Nanobody recognition of a Flavobacteriaceae thioredoxin

The target is a thiol-disulfide isomerase/thioredoxin from Flavobacteriaceae.

Target sequence: MEISNSTAGEVVKIKETLVMQALENALSYSAYRDLVATHALDNTSTGHEQTEALSEYTQLNNARMRRLDKTLKSAEAITERFKNFSKRQTWLVLTESWCGDAAQSLPAIQKVAGLAPNIDFKIVLRDEHPKLMDAFLTNGSRSIPKLILFDEEQQKISADWGPRPSKATQMVQNYKAEHGSLTPEFKKDLQVWYTKDKGQNIFDDLAALIA

Starting nanobody, numbered sequentially along the chain: QVQLVESGGGLVQAGDSLRLSCAASGRTRGILAAGWFRQALGKEREFVAVIQFIEGRTYYTDSVKGRFTISRDNAKNTVYLQMNSLKPEDTAVYYCARSRRYLGGGYYKEERYNYWGQGTQVTVSS

Backbone model:
Amino acid sequence: MEISNSTAGEVVKIKETLVMQALENALSYSAYRDLVATHALDNTSTGHEQTEALSEYTQLNNARMRRLDKTLKSAEAITERFKNFSKRQTWLVLTESWCGDAAQSLPAIQKVAGLAPNIDFKIVLRDEHPKLMDAFLTNGSRSIPKLILFDEEQQKISADWGPRPSKATQMVQNYKAEHGSLTPEFKKDLQVWYTKDKGQNIFDDLAALIA
Amino acid sequence: QVQLVESGGGLVQAGDSLRLSCAASGRTRGILAAGWFRQALGKEREFVAVIQFIEGRTYYTDSVKGRFTISRDNAKNTVYLQMNSLKPEDTAVYYCARSRRYLGGGYYKEERYNYWGQGTQVTVSS
Repeated sequence: MEISNSTAGEVVKIKETLVMQALENALSYSAYRDLVATHALDNTSTGHEQTEALSEYTQLNNARMRRLDKTLKSAEAITERFKNFSKRQTWLVLTESWCGDAAQSLPAIQKVAGLAPNIDFKIVLRDEHPKLMDAFLTNGSRSIPKLILFDEEQQKISADWGPRPSKATQMVQNYKAEHGSLTPEFKKDLQVWYTKDKGQNIFDDLAALIA
Repeated sequence: QVQLVESGGGLVQAGDSLRLSCAASGRTRGILAAGWFRQALGKEREFVAVIQFIEGRTYYTDSVKGRFTISRDNAKNTVYLQMNSLKPEDTAVYYCARSRRYLGGGYYKEERYNYWGQGTQVTVSS
């Protein structure tokens, strides 16, 4: 870590420092959507690696996010929970345009964070923030999306979430335990599950994080 | 396939202002950022300023903050560097650059920029 502190008695919180540094370059949701659309039109992707497959995923994800931006609805209980949320938080997500789980989750995160006047939702690219990504690994991997909830009053991280909602995480774990690895057929089934769930498990998970 | 042409350099006195221009032509769709770098005689080229086209966010090297302003005219495909309160230390060849990437924390790195101009000389006499 590049953190150095020579002042006696001071405590440097590495994860919180990395979050604050990343926020200096963070995008709003609308800016991220513009970025994804720009890459989709240009047949490219975010991230350091550029391949035809990643550009094709980016095009698919742009269409997915556009649809989800228009159609996602939260239940009344979820809506009221976020409207009444009183703590000031910054919600920071690491993502890339080619990530299918991110395309499914980010519109849902925006939907509920946008209901809460005290939540500021910000987005950064994984490959532009390698130290931050390495501080928030999932089972040793640089998995995205990764959402970090930062409490502004306490200046500390209160939670993180990702890369998948809890039910989808369980589906993946069960499939791997039974079959050893994820097949193309399962990956398609996972996307069908997202489509049928319509963001509801994501909303439930996020509401639990602010309870 | 993108050409960048700088203009507006010259010889000025300390305390004066100059405005550099960087016009882009060719296949400019998909460009996401524009920057200015400079190279003084006998030194390495260094970052000066960047504008990120998404949201219009700007960043500056410390030695020019408050004195230099980067801006963009989308209709003319032109990026400007307004340089106020010039100092002899600002004497350099100024290069414009453009990137097809969103430049998170890496905006000061030359390798993140895809296209470069030929440079324009700025000389500030005491």

Every structure and every effect on binding described here is predicted by computation, not measured.

1. The first design substitutes Gly30Leu in CDR1, and the modelled interface deteriorates against the starting nanobody, which remains the reference. Gly30 only grazes the target's Thr38 and Asp42, whereas leucine rests against Asp42. The added contact puts hydrocarbon beside a carboxylate, which may cost the charged group some hydration without offering it a polar partner.

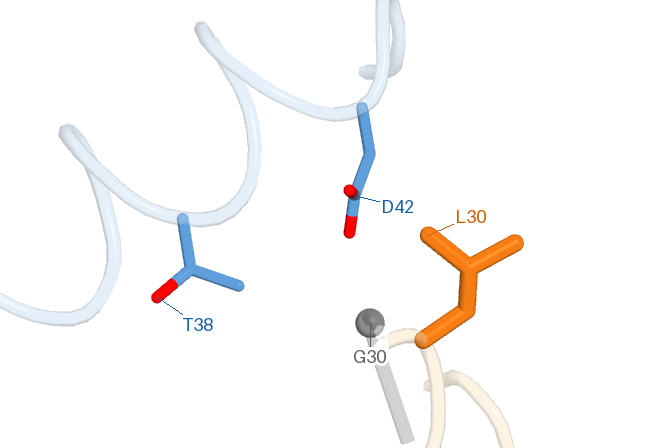
Gly30Leu beside target Thr38 and Asp42, with the old side chain in gray, the new one in orange and target residues in blue. Here and below, any dashes link polar atoms that lie close in one sampled model; a bond that most other predictions lack is treated as absent in the text.

2. Gly104Asn, in CDR3, is strongly disfavored by the calculation. Glycine hydrogen-bonds through its backbone to the target's Glu128. Asparagine gives up that bond, lies against target Glu128 and His129, and bonds to His129 and the backbone of Asn25. The binder's Tyr59 also loses its bond to the target's Glu24 backbone, and its Tyr102 leaves target Leu125. The new side chain seems to gain its contacts by displacing established ones.

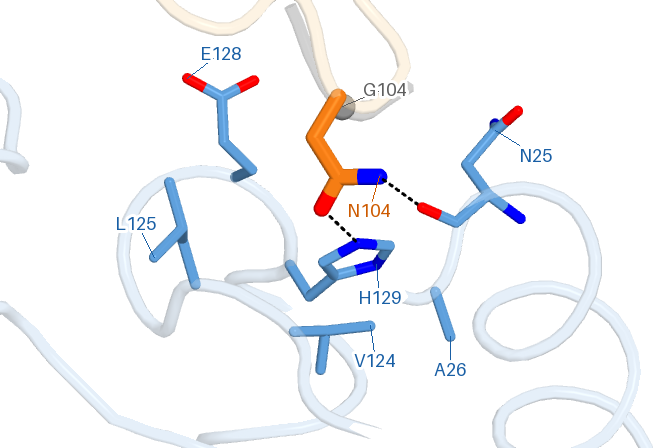
Gly104Asn with target Asn25, Leu125, Glu128 and His129.

3. With Arg29Ser in CDR1, the predicted effect is neutral, and the reference stands. Arginine bonds to the backbone of the target's Leu41, while the shorter serine merely brushes Asp42. The arginine's hydrogen bond therefore appears dispensable.

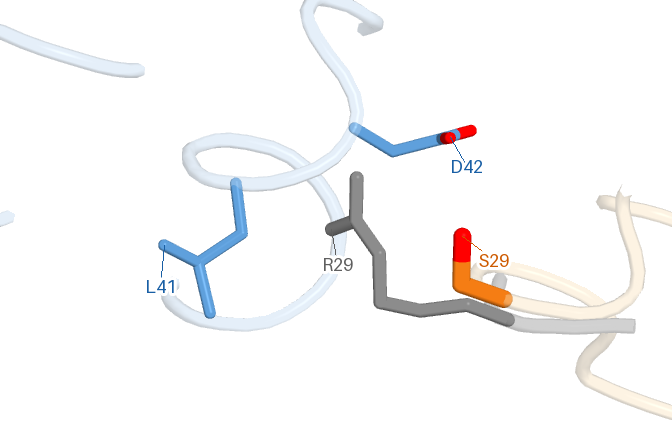
Arg29Ser near target Leu41 and Asp42.

4. Glu55Leu, in CDR2, has a strongly negative predicted effect. Glutamate hydrogen-bonds to the target's Ser28 and sits against Ala31; with leucine, the calculation finds no reliable binding arrangement. Leucine cannot accept a bond from the serine hydroxyl, which is a plausible cause, though there are no dependable new contacts to inspect.

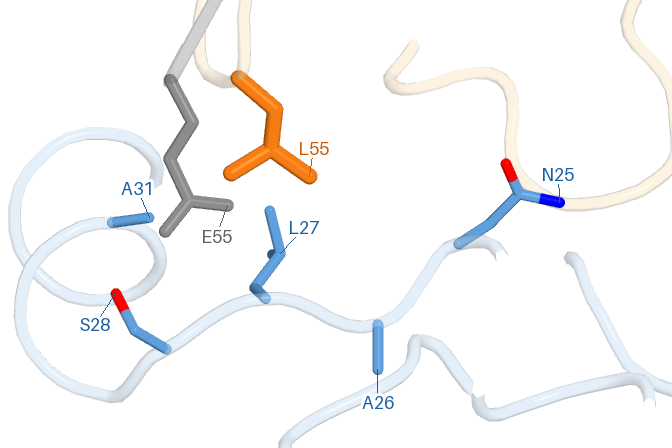
Glu55Leu with target Leu27, Ser28 and Ala31.

5. The CDR3 substitution Gly105Asn leaves the modelled interface about as good as before and is not retained. Glycine makes only glancing contact with target Asn25, Glu128 and His129. Asparagine settles against Asn25 and bonds both to it and to the target's Gln21 backbone. These bonds may do no more than repay the cost of taking an amide out of water.

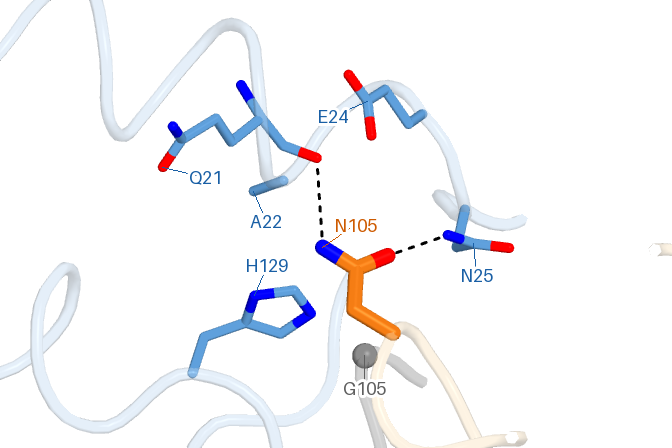
Gly105Asn with target Gln21, Asn25 and His129.

6. Tyr107Phe, also in CDR3, is neither favored nor disfavored, so tyrosine stays. Either ring just skims the target's Asn25, suggesting that the tyrosine hydroxyl contributes little.

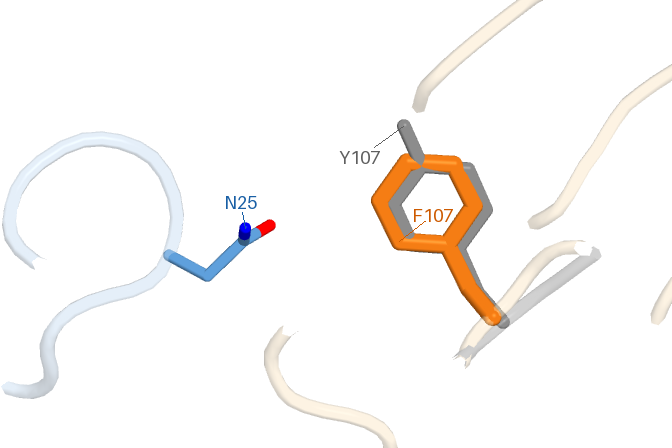
Tyr107Phe beside target Asn25.

7. On substituting Glu55Phe, the modelled interface deteriorates sharply. Glutamate's contacts with target Ser28 and Ala31 give way to a complex that cannot be modelled with confidence. An aromatic ring fares like leucine here, which points to a need for polarity, perhaps specifically a hydrogen-bond acceptor.

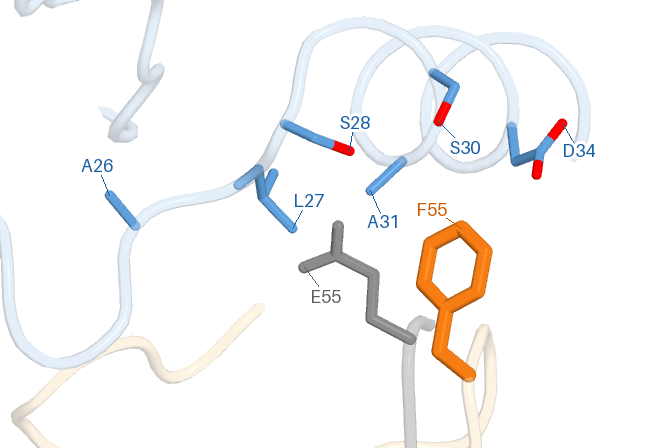
Glu55Phe with target Ser28, Ala31 and Asp34.

8. Tyr107Gln has essentially no predicted effect, and the starting nanobody is still the reference. Glutamine, like tyrosine, has only marginal contact with the target's Asn25. The aromatic ring thus seems no more necessary than its hydroxyl.

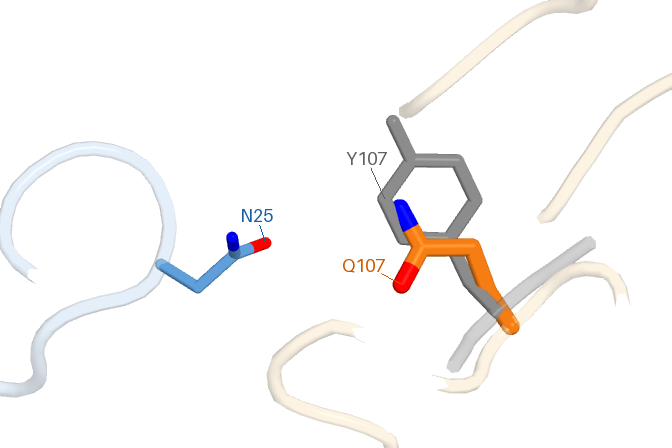
Tyr107Gln beside target Asn25.

9. Arg101Gln, in CDR3, is favored by the calculation, and this design becomes the reference. Arginine scarcely reaches the target's His48, whereas glutamine hydrogen-bonds to the backbone of Ser45 in the same target loop. In CDR1, the binder's Arg27 gains a salt bridge to target Asp42, and its Leu32 comes against target His39. The shorter, neutral amide suits an exposed backbone group and may let the neighbouring CDR1 seat more closely.

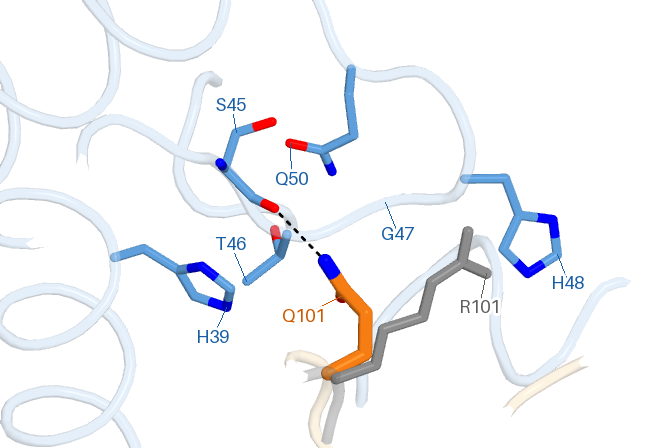
Arg101Gln with target His39, Ser45 and His48.

10. When Tyr59Arg is added in CDR2, the modelled interface improves, and the reference now carries both Arg59 and Gln101. Arginine preserves tyrosine's hydrogen bonds to the target's Asn25 and Glu24 backbone. It does not lie against Asn25 as the ring does, but the binder's Arg57 takes up that role. A flexible hydrogen-bond donor may fit this polar patch more easily than a rigid ring, although the contacts change too little to establish the reason.

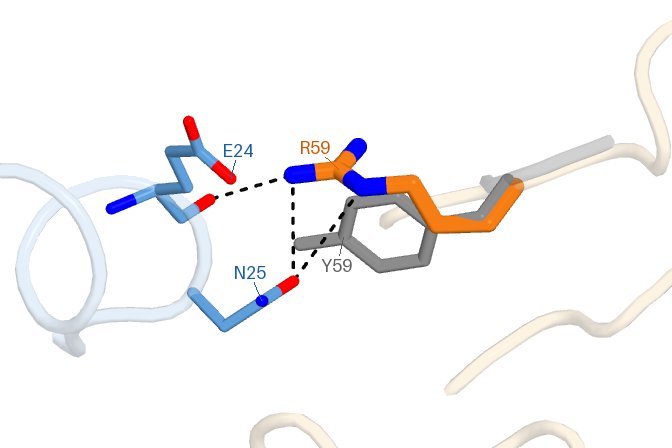
Tyr59Arg with target Glu24 and Asn25.

11. For Leu32Lys in CDR1, the predicted effect is strongly negative. Leucine nestles against Leu35, Thr38 and His39 on one face of a target helix, and the lysine design yields no trustworthy placement on the target. A charged amine is probably costly to bury on a surface that accommodates a nonpolar side chain.

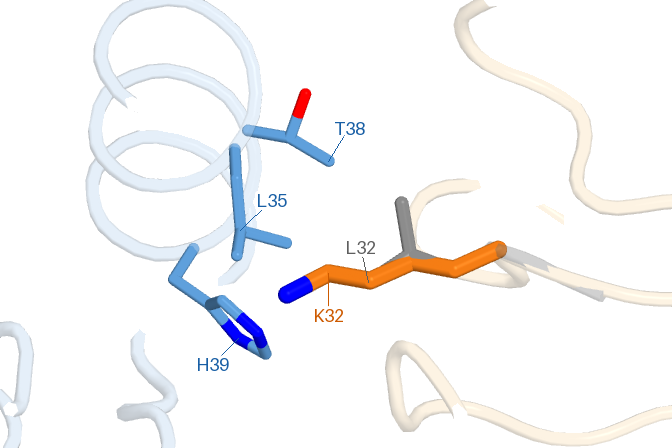
Leu32Lys laid onto the reference's pose, with target Leu35, Thr38 and His39.

12. The calculation strongly disfavors Ile54Met in CDR2. Methionine meets the same target residues as isoleucine, Ala31, Asp34 and Leu35, but the binder's Leu32 loses its hold on target Leu35, Thr38 and His39. New hydrogen bonds from binder Arg57, Gly105 and Gly106 to target Asn25, His129 and Glu128, respectively, do not compensate. The longer side chain may shift the binder enough to lift Leu32 off the helix.

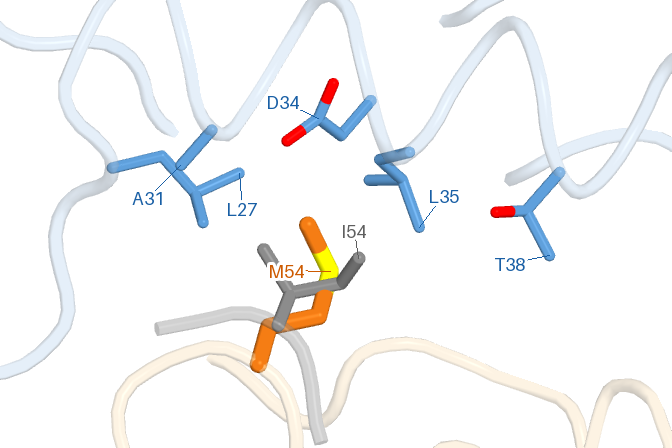
Ile54Met with target Ala31, Asp34, Leu35 and Thr38.

13. With Leu32Ala, the modelled interface deteriorates greatly. Where leucine covers target Leu35, Thr38 and His39, alanine makes no lasting contact. The binder's Arg27 and Arg100 lose their salt bridges to target Asp42, although its Arg29 gains one, and binder Ile54 parts from target Asp34. Taken with the lysine design, this suggests that position 32 needs both nonpolar character and reach, and that it steadies the contacts around it.

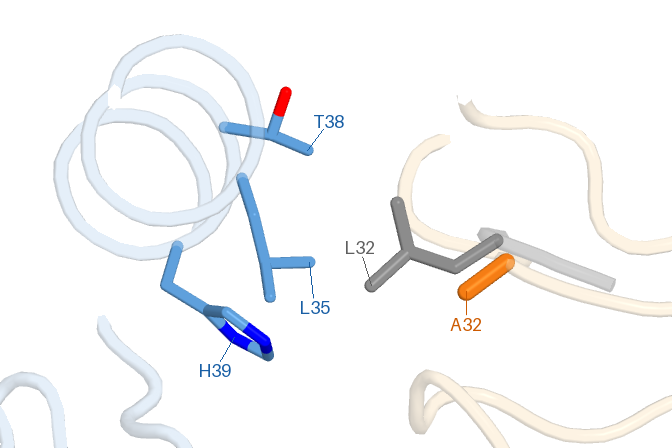
Leu32Ala facing target Leu35, Thr38 and His39.

14. Ile54Leu is about neutral in the calculation and is not carried forward. Leucine keeps contact with target Asp34 and Leu35 but not Ala31. The binder's Leu32 loses target Leu35 and His39 while staying on Thr38. That partial hold on the helix may be why leucine is tolerated at position 54 and methionine is not.

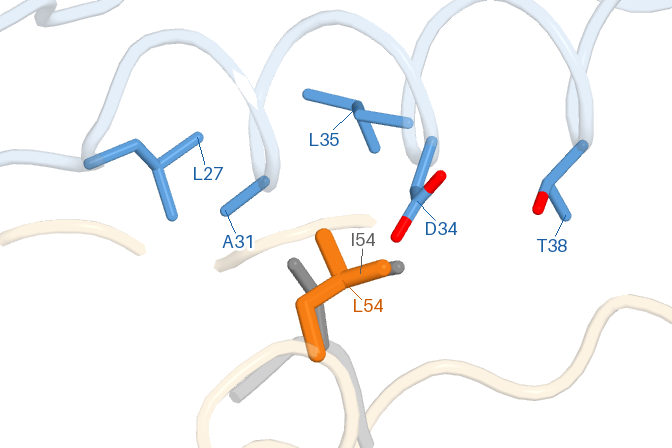
Ile54Leu with target Ala31, Asp34, Leu35 and Thr38.

15. Gly104Ile has a large negative predicted effect. Isoleucine leans on the target's Asn25, but glycine's backbone bond to target Glu128 is gone, as is the bond from binder Tyr102 to the Asn25 backbone. Since polar and nonpolar replacements both do harm, the difficulty probably lies in space or backbone geometry.

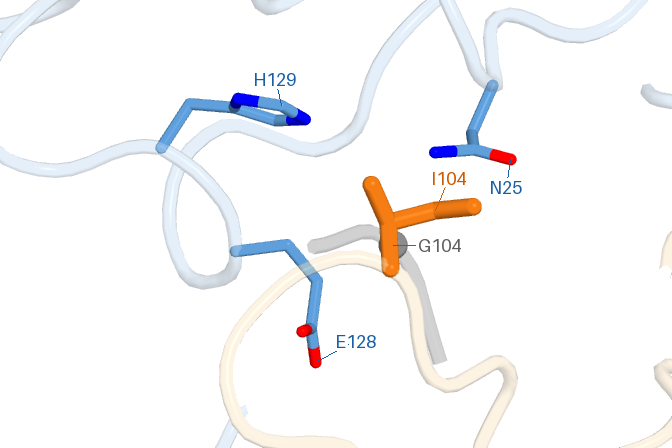
Gly104Ile with target Asn25, Glu128 and His129.

16. The predicted effect of Tyr107Asn is positive, and the substitution joins Arg59 and Gln101 in the reference. Tyrosine lightly touches target Asn25, while asparagine has no persistent target contact. The gains lie elsewhere: the backbones of binder Gly104 and Gly105 bond to target His129 and Glu128, respectively, and binder Arg27 bonds to the target's Asp42 backbone. Asparagine may favor a CDR3 shape that presents the glycines well. As phenylalanine and glutamine are neutral here, albeit in an earlier reference, such an effect would depend on the short amide rather than simply on removing tyrosine.

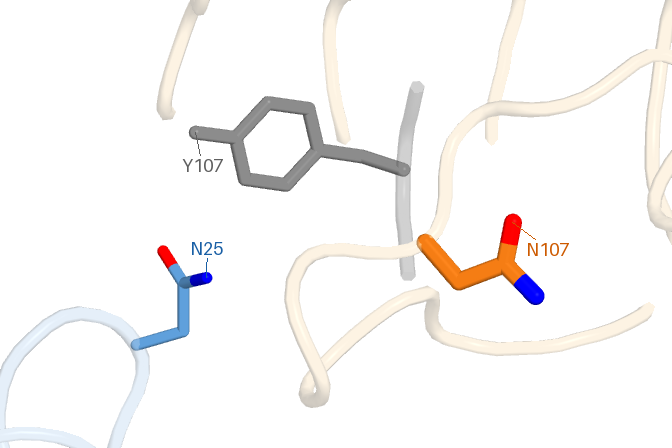
Tyr107Asn near target Asn25.

17. Leu103Tyr, in CDR3, is heavily disfavored by the calculation. Leucine is only in fringe contact with target Asn25 and Glu128. Tyrosine presses against Glu128, and binder Tyr102 gains contact with target Leu125, but the backbone bonds from binder Gly104 and Gly105 to the target's Glu128 and His129 disappear. The ring seems to obstruct the close approach these bonds require.

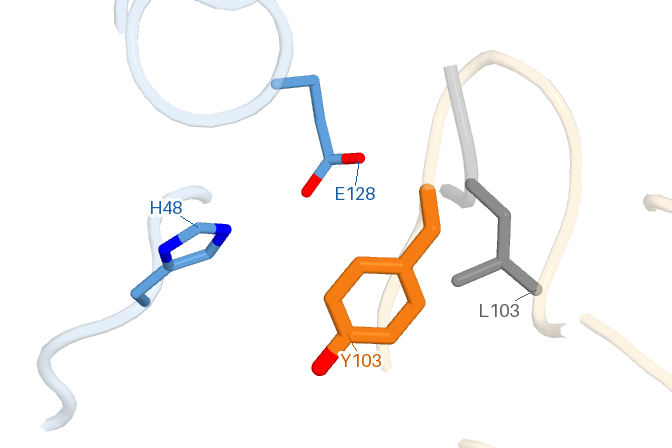
Leu103Tyr with target His48 and Glu128.

18. With Gly104Thr the modelled interface deteriorates, and the reference is kept. Glycine's backbone now bonds to target Asn25, Glu128 and His129. Threonine retains only the link to His129, adds bonds to His129 and the target's Leu125 backbone, and lies against target Leu27, Leu125 and Glu128. Binder Tyr102 again loses its bond to the Asn25 backbone. Every replacement tried at position 104 sacrifices the backbone bond to Glu128 and disturbs Tyr102, which likely outweighs the contacts gained.

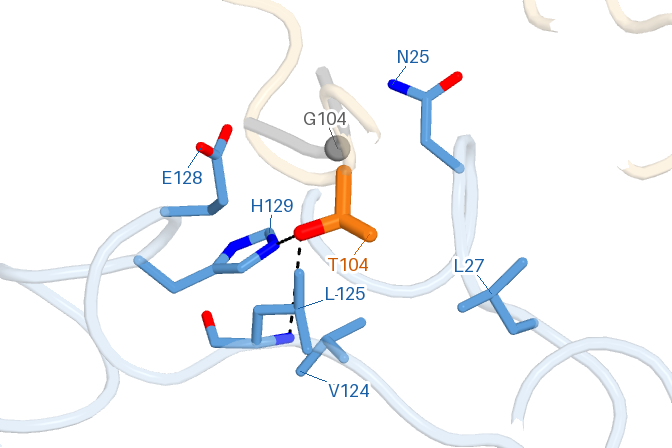
Gly104Thr with target Asn25, Leu27, Leu125, Glu128 and His129.

The best design overall is design 16, which combines Tyr59Arg, Arg101Gln and Tyr107Asn. The calculation strongly favors it over the starting nanobody, and its interface is predicted with confidence.

Final sequence: QVQLVESGGGLVQAGDSLRLSCAASGRTRGILAAGWFRQALGKEREFVAVIQFIEGRTRYTDSVKGRFTISRDNAKNTVYLQMNSLKPEDTAVYYCARSRQYLGGGNYKEERYNYWGQGTQVTVSS

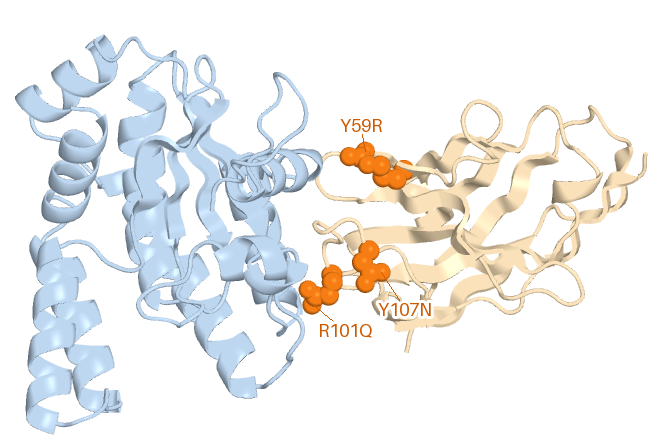
The whole final complex, with the target in pale blue, the binder in pale orange and the side chains from Tyr59Arg, Arg101Gln and Tyr107Asn as orange spheres.

Along the target helix that runs from Ala31 to Asp42, the predictions favor medium-sized, branched, nonpolar side chains on the binder: leucine at 32, and isoleucine or leucine at 54. Polar partners surround this patch. Binder Arg27 and Arg100 pair with target Asp42, Glu55 bonds to target Ser28, and Gln101 reaches the target's Ser45 backbone. Around target Asn25, arginine is preferred to tyrosine at binder position 59. The binder's Arg57, Tyr102 and Tyr108 also bond there, with Tyr102 covering target Leu27 and Leu35, though no substitution tests these residues.

At the target's Glu128 and His129, the predictions favor close approach by the binder's backbone, with glycine at 104, leucine rather than tyrosine at 103 and asparagine at 107, alongside a salt bridge from binder Arg112 to Glu128. They disfavor leucine at binder position 30, a charged or very small residue at 32, methionine at 54, nonpolar residues at 55 and every side chain tried at 104. Across these designs, extra contacts are not favored when they come at the price of Leu32's seat on the helix or Gly104's backbone bond to the target.